Target, an RNA methyltransferase from the Bacteroidota/Chlorobiota group (possibly a single domain): MRKLTYDEIKSLRLSETEALVTQRNPISVLCDNIRSIFNVGAIFRTSDAILAEKIWLTGYTPYPPRKEIEKVALGATRTVHWEYVKNPIEVIDKLKSFGVKIAVLEQTNKRNTIWDVKTDDFPICLVLGNEISGVAEGIIRQADLSYEIPMFGFKQSLNVSVAFGIAAYSLLRKLKDDG

Starting design, a 71-residue minibinder: DKKTRKIYVVISNEDGTVGSSGFLADDPIVMSTDALDYNEIYTVKLIDAETDEDGNSTILGIAEFEIVLKQ

This is the structural model for those sequences.
């Protein structure tokens, strides 16, 4: 057993050009007023890793080009498709018109978890909320479903980019198990 | 039996990508201008989603544009 070299790992990955045009998973991401520019960068990097279809950056969420985003995203802003749209409701209305389910990553009275992902939940847009206030109530009212990450300790929540990583791979795992 | 071709639209400026999205070729291309500034020159590229045997994509078109305020 040995570590792969940089060049060996690179040979297992898509090139930047290939990644831009490759077939993507039916998973989109909507950032609802994400405050931290570093969290935005991390969200891009995870979205590249899972071949997310698109990132929607909305409201006061920072958006490229920004050196701080690029430092964390490490090129993912050129491989993952994304748009900035000031009003997230416009994005939600558009996505619903295409049959995309709107899922909030939030603790709600529905109590669905990332372990309850179903085949019929796809295509999906996962909504990530503001680090302090969570997902806006207007978005929650329009959501088709919710996921929470089960928490068993003292803390009530995770950093949004960490929570996204866990939820994104739960979604990807379901797609891989179905195929 | 042929599917409608998918295209990718990438908008950029001298600092990098400012938006990109995929569309079916028969659909209108509609993208937000909320990230765009007046009096800045942008490049738009249309890219065929189908690649050749070597994984290369085809650029279907390139244009430049600028958003200006009307008097």
């Amino acid at each position: 057993m040995r570590k792969l070299t940089y060049d060996e790992i690179k040979s297992l990955r898509l090139s930047e050009t290939e990644a831009l045009v490759t077939q993507r998973n039916p998973i989109s991401v909507l950032c609802d007023n994400i405050r931290s520019i570093f969290n935005v960068g991390a969200i891009f990097r995870t979205s590249d890793a899972i071949l997310a279809e698109k990132i929607w950056l909305t409201g006061y969420t920072p958006y490229p080009p920004r050196k701080e985003i690029e430092k964390v995203a490490l090129g993912a802003t050129r491989t993952v498709h994304w748009e900035y749209v000031k009003n997230p409701i416009e994005v939600i209305d558009k996505l619903k018109s295409f049959g995309v389910k709107i899922a909030v990553l939030e603790q709600t009275n529905k109590r669905n978890t990332i372990w309850d992902v179903k085949t019929d939940d796809f295509p999906i847009c996962l909504v990530l909320g503001n680090e302090i206030s969570g997902v806006a109530e207007g978005i929650i009212r329009q959501a088709d479903l919710s996921y929470e990450i089960p928490m068993f300790g003292f803390k009530q929540s995770l950093n949004v980019s960490v929570a996204f990583g866990i939820a994104a791979y739960s979604l990807l795992r379901k797609l891989k198990d179905d195929g | 039996d042929k599917k409608t071709r998918k295209i990718y639209v990438v908008i950029s400026n001298e600092d990098g990508t400012v938006g990109s999205s995929g569309f079916l070729a028969d659909d209108p291309i509609v993208m937000s201008t909320d990230a765009l500034d007046y009096n800045e020159i942008y490049t738009v590229k249309l890219i065929d989603a189908e690649t050749d045997e070597d994984g290369n994509s085809t650029i279907l078109g390139i244009a430049e544009f600028e958003i200006v305020l009307k008097q």

The site centres on target residues His81 to Lys86, largely a strand, with target Leu20, Val21, Lys54, Tyr63 and Pro65 nearby. The binder's second strand meets it through a backbone hydrogen bond from Ser20 to target Trp82. All structures and binding effects here are a model's predictions, plausible but unmeasured. Each mutant alters the best binder so far, called the parent.

## Mutant 1

Thr17→Arg + Gly19→Ala is predicted to bind far worse. Both second-strand positions originally just graze target Trp82, and the mutant cannot be placed reliably. Added bulk may crowd the strand, but neither mutation is tested alone.

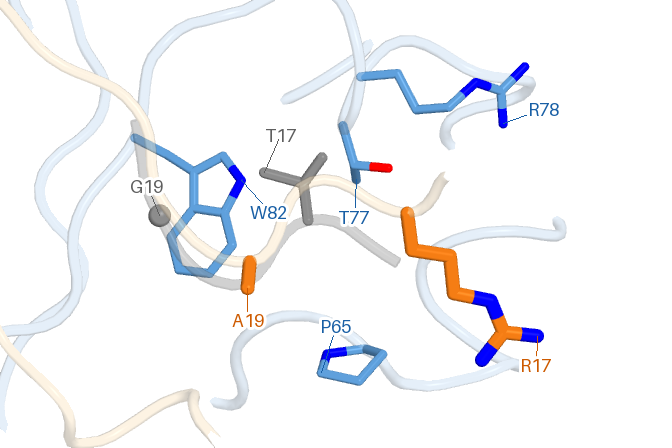
Thr17→Arg + Gly19→Ala, with old side chains gray, new ones orange, and target Pro65, Thr77, Arg78 and Trp82 blue. Each close-up shows one of several predicted models, with close polar atoms joined by dashes; the text counts only contacts that most of the models share.

## Mutant 2

Tyr8→Val + Ala35→Ile is a better predicted binder and becomes the parent. On the first strand, Val8 retains target Val21 and His81 and adds Leu20. In a loop, the larger Ile35 reaches target Trp82 besides Tyr63 and Tyr84. Binder Ser20 shifts a hydrogen bond from target His81 to the Trp82 backbone, while binder Gly22 bonds to His81. Either hydrophobic gain could contribute.

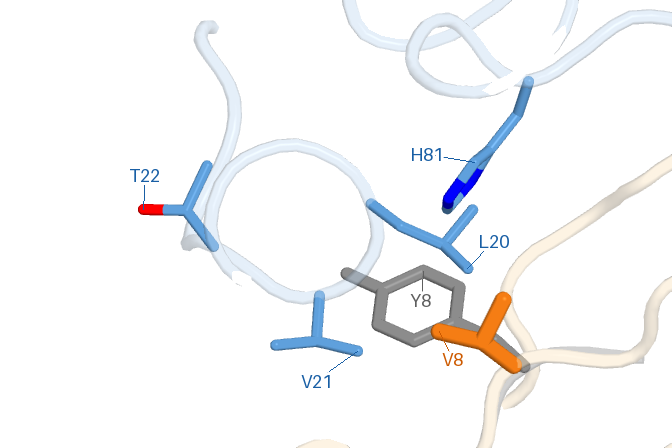
Tyr8→Val beside target Leu20, Val21, Thr22 and His81.

## Mutant 3

With Val8→Tyr + Thr17→Val, computed binding goes down sharply. In the parent, Val8 touches target Leu20, Val21 and His81, and Thr17 rests on target Trp82. The mutant has no dependable pose, which these contacts do not explain.

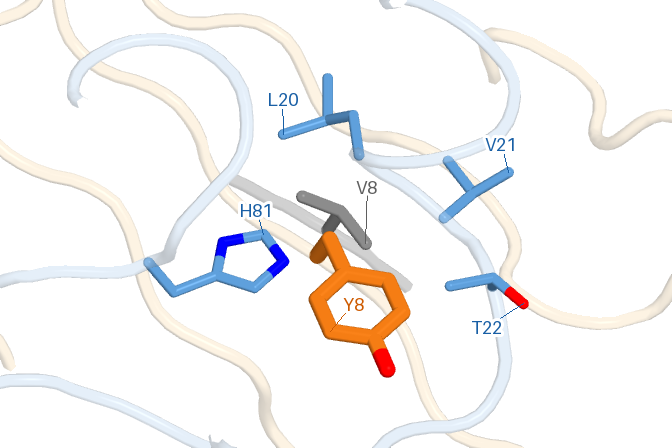
Val8→Tyr with target Leu20, Val21, Thr22 and His81.

## Mutant 4

Thr17→Val + Ile35→Ala leaves predicted binding about the same, and the parent stays. Val17 keeps target Trp82 and adds Arg78, whereas binder Ala35 loses Trp82. The two effects may cancel.

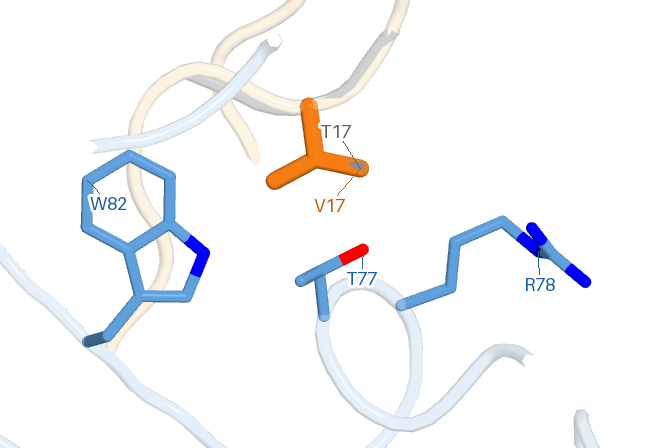
Thr17→Val near target Thr77, Arg78 and Trp82.

## Mutant 5

Lys6→Ala + Thr17→Gly is predicted to weaken binding greatly. First-strand Lys6 only brushes target Gln23 in the parent, while Thr17 lies against target Trp82. Glycine removes that side chain and may loosen the strand, perhaps explaining why no reliable complex emerges.

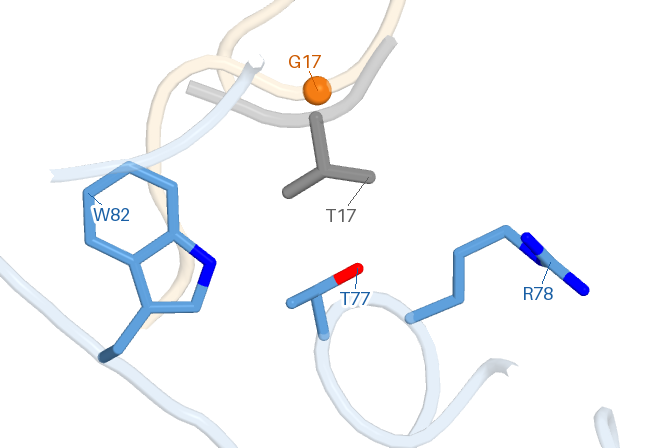
Thr17→Gly near target Thr77, Arg78 and Trp82.

## Mutant 6

Val8→Thr + Ser32→Asn + Ala49→Leu is predicted to bind about as well as the parent and is not kept. Thr8 loses target Val21, which third-strand Leu49 now covers. Loop residue Asn32 trades a hydrogen bond to the target Tyr84 backbone for contact with Val85. Losses and gains seem to balance.

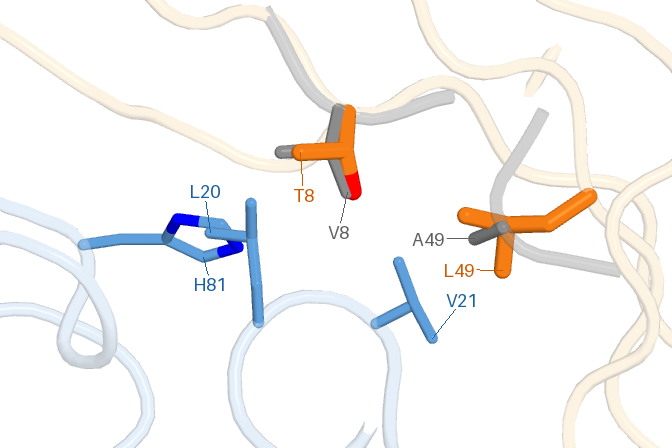
Val8→Thr + Ala49→Leu with target Leu20, Val21 and His81.

## Mutant 7

Ser20→Gly + Ala49→Asn is a poorer predicted binder. The binder docks differently: Gly20 pairs with the backbone of target Tyr84 instead of Trp82, and Asn49 hydrogen-bonds to target Thr77, where alanine had skimmed target Val21. The serine may help set the strand's register.

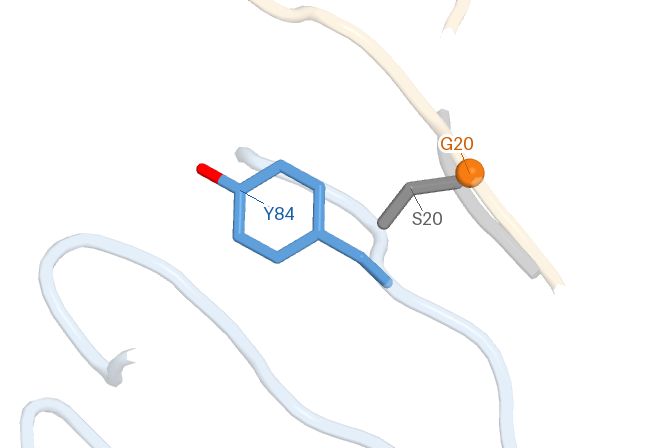
Ser20→Gly with target Tyr84, the parent superimposed on the mutant's pose.

## Mutant 8

Computed binding goes down steeply with Gly19→Met + Ser20→Ala, and the binder's placement becomes uncertain. The parent's Ser20 lies against target His81 and bonds twice to the Trp82 backbone. Alanine lacks the hydroxyl for one of those bonds, and methionine next door may not fit.

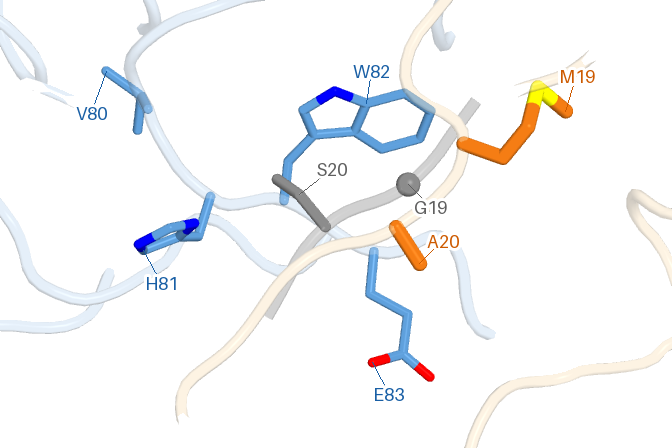
Gly19→Met + Ser20→Ala along target Val80, His81, Trp82 and Glu83.

## Mutant 9

Gly19→Lys + Ser32→Leu is predicted to bind much worse, with no trustworthy pose. Leucine cannot make serine's side-chain hydrogen bond to the target Tyr84 backbone. This is also another large loss involving binder Gly19, suggesting little room beside target Trp82.

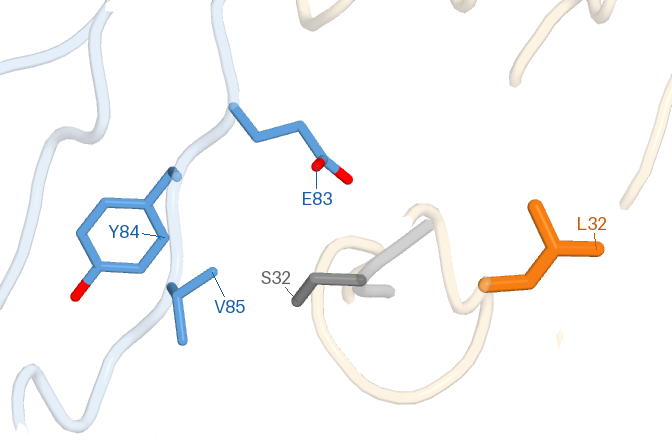
Ser32→Leu with target Glu83, Tyr84 and Val85, the mutant superimposed on the parent's pose.

## Mutant 10

Val8→Tyr + Asp48→Tyr is predicted to strengthen binding greatly and becomes the parent. Tyr8 keeps valine's contacts with target Leu20, Val21 and His81 and adds a hydrogen bond to the Val21 backbone. Binder Ser57 also bonds there, and binder Ala49 settles against Val21. Binder Ser20 switches a bond back to target His81, which loses its bond to binder Gly22. Third-strand Tyr48 makes no lasting target contact, yet may matter indirectly, since Tyr8 without it fares badly in mutant 3.

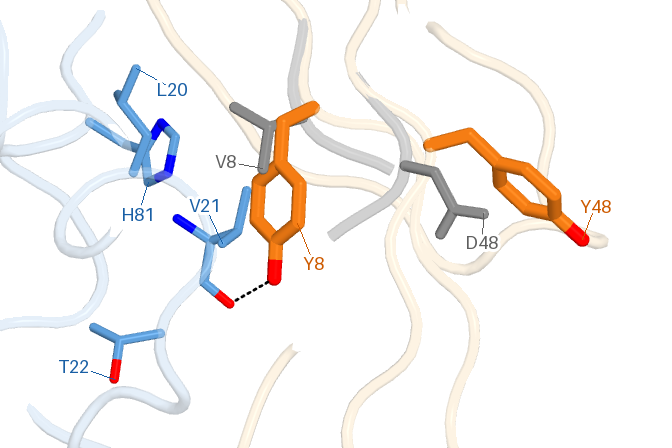
Val8→Tyr + Asp48→Tyr with target Leu20, Val21, Thr22 and His81.

## Mutant 11

With Thr17→Val + Asp26→Glu + Ile35→Ala, computed binding goes up, and all three mutations carry forward. The more hydrophobic Val17 touches target Arg78 as well as Trp82, Ala35 gives up target Trp82, and binder Asp34 gains target Val85. Loop position 26 has no steady partner before or after. Two of these mutations are jointly neutral in mutant 4, so Glu26 or the changed parent may account for the gain.

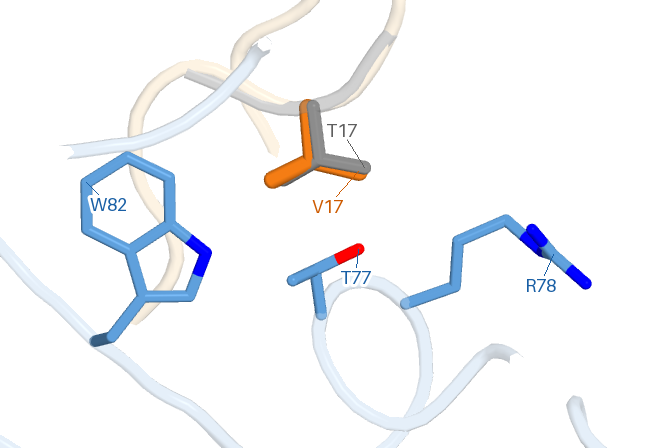
Thr17→Val beside target Thr77, Arg78 and Trp82.

## Mutant 12

Lys6→Arg + Asp15→Glu makes little difference to predicted binding and is not retained. Position 6 loses only a marginal contact with target Glu53, and either acid at loop position 15 rests on target Pro65.

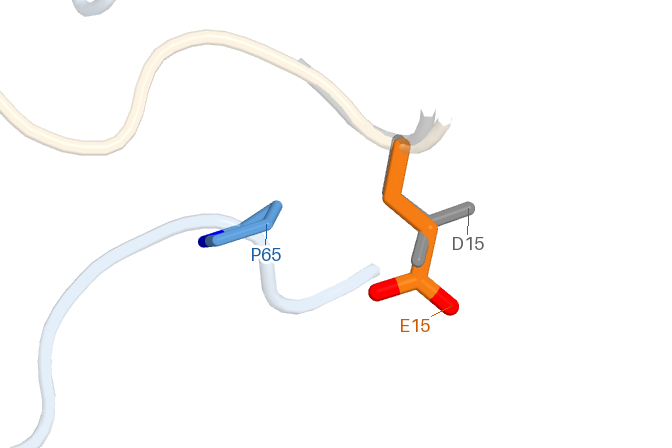
Asp15→Glu beside target Pro65.

## Mutant 13

Ser21→Glu + Val30→Ser is a far poorer predicted binder. On the second strand, serine's hydrogen bond to target Lys54 gives way to salt bridges with target Lys54 and Lys94, but the new carboxylate also approaches target Glu83. Repulsion or the cost of burying charge may outweigh the bridges. Loop position 30 hardly reaches target Lys94 in either form.

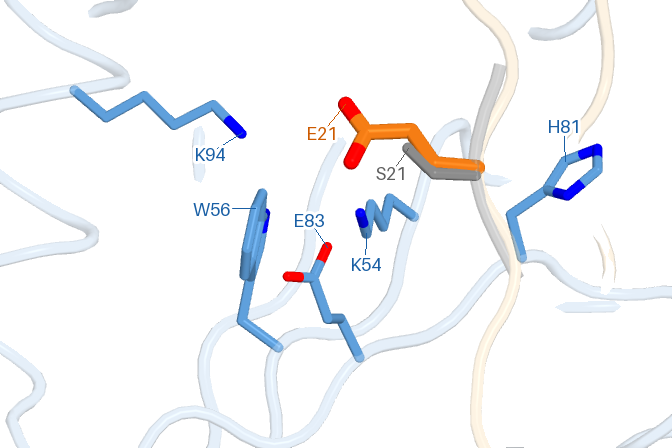
Ser21→Glu among target Lys54, Trp56, His81, Glu83 and Lys94.

## Mutant 14

Tyr8→Ala + Asp34→Asn is predicted to weaken binding severely. Ala8 loses target His81 and the hydrogen bond to Val21, and binder Ser57 lets go of Val21 too. In the loop, Asn34 keeps neither aspartate's packing against target Tyr84 and Val85 nor its bond to the Lys86 backbone. Two patches suffer at once, so their shares cannot be separated.

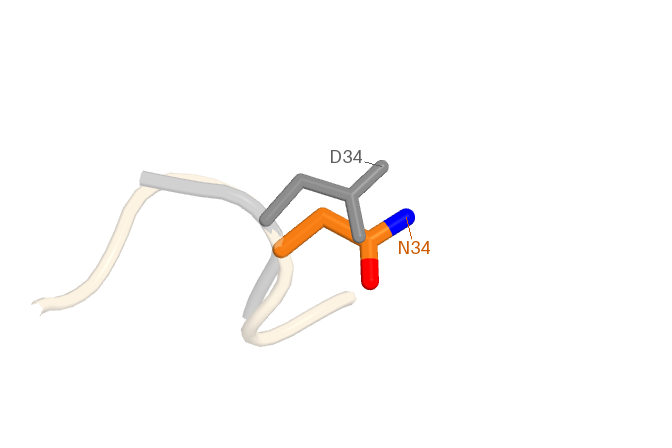
Asp34→Asn, with the parent superimposed on the mutant's pose.

## Mutant 15

Computed binding holds roughly level with Val18→Ala + Ala35→Ser, so the parent stays. Second-strand Ala18 loses target Pro65 and only skims Trp82, while Ser35 preserves alanine's contacts with target Tyr63 and Tyr84. Both positions appear tolerant.

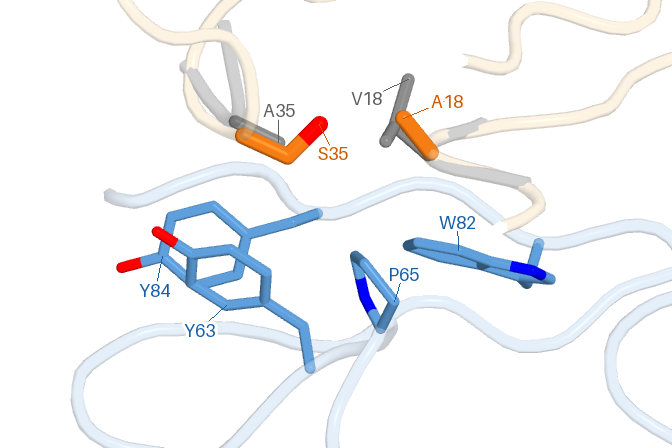
Val18→Ala + Ala35→Ser with target Tyr63, Pro65, Trp82 and Tyr84.

## Mutant 16

Ala25→Val + Tyr48→Glu + Ala63→Lys is predicted to bind much like the parent and is not kept. These positions, in a loop and the third and fourth strands, make no persistent target contact before or after. Tyrosine itself therefore seems dispensable at position 48.

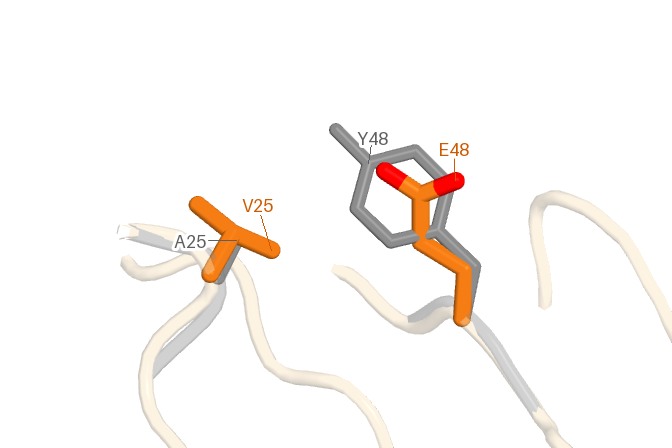
Ala25→Val + Tyr48→Glu on the binder.

## Final design

The best design is mutant 11, a far better predicted binder than the start. Its net mutations are Thr17→Val + Asp26→Glu + Asp48→Tyr. Only Val17 steadily touches the target, so direct contacts explain the gain only in part.

Final sequence: DKKTRKIYVVISNEDGVVGSSGFLAEDPIVMSTDALDYNEIYTVKLIYAETDEDGNSTILGIAEFEIVLKQ

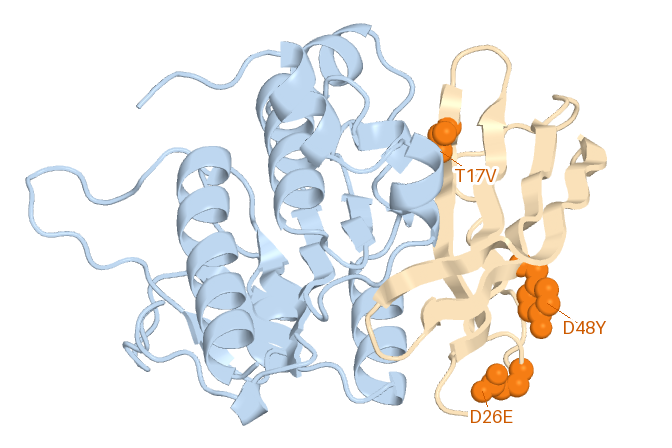
The final complex, with the target pale blue, the binder pale orange and side chains that differ from the start as orange spheres.

## What the target wants

The predictions favor a binder strand paired with target Trp82 and carrying small residues: Gly19, Ser20 bonding to target His81, and Ser21 bonding to target Lys54. Valine suits binder position 17, against target Arg78 and Trp82. On one flank, binder Tyr8 offers a ring for packing and a hydroxyl for the target Val21 backbone, while binder Val10, Ala49, Ser57 and Ile59 help cover target Leu20 and Val21. Context matters, since the same Tyr8 and Val17 fare badly in mutant 3. On the other flank, the short polar side chains of binder Ser32 and Asp34 bond to the target backbone at Tyr84 and Lys86. Binder position 35 accepts alanine, serine or isoleucine.

The predictions disfavor enlarging binder Gly19, removing the Ser20 hydroxyl, placing glutamate at 21, putting glycine or arginine at 17, and losing the Tyr8 and Asp34 contacts together. Each caution is inferred from mutants carrying more than one change.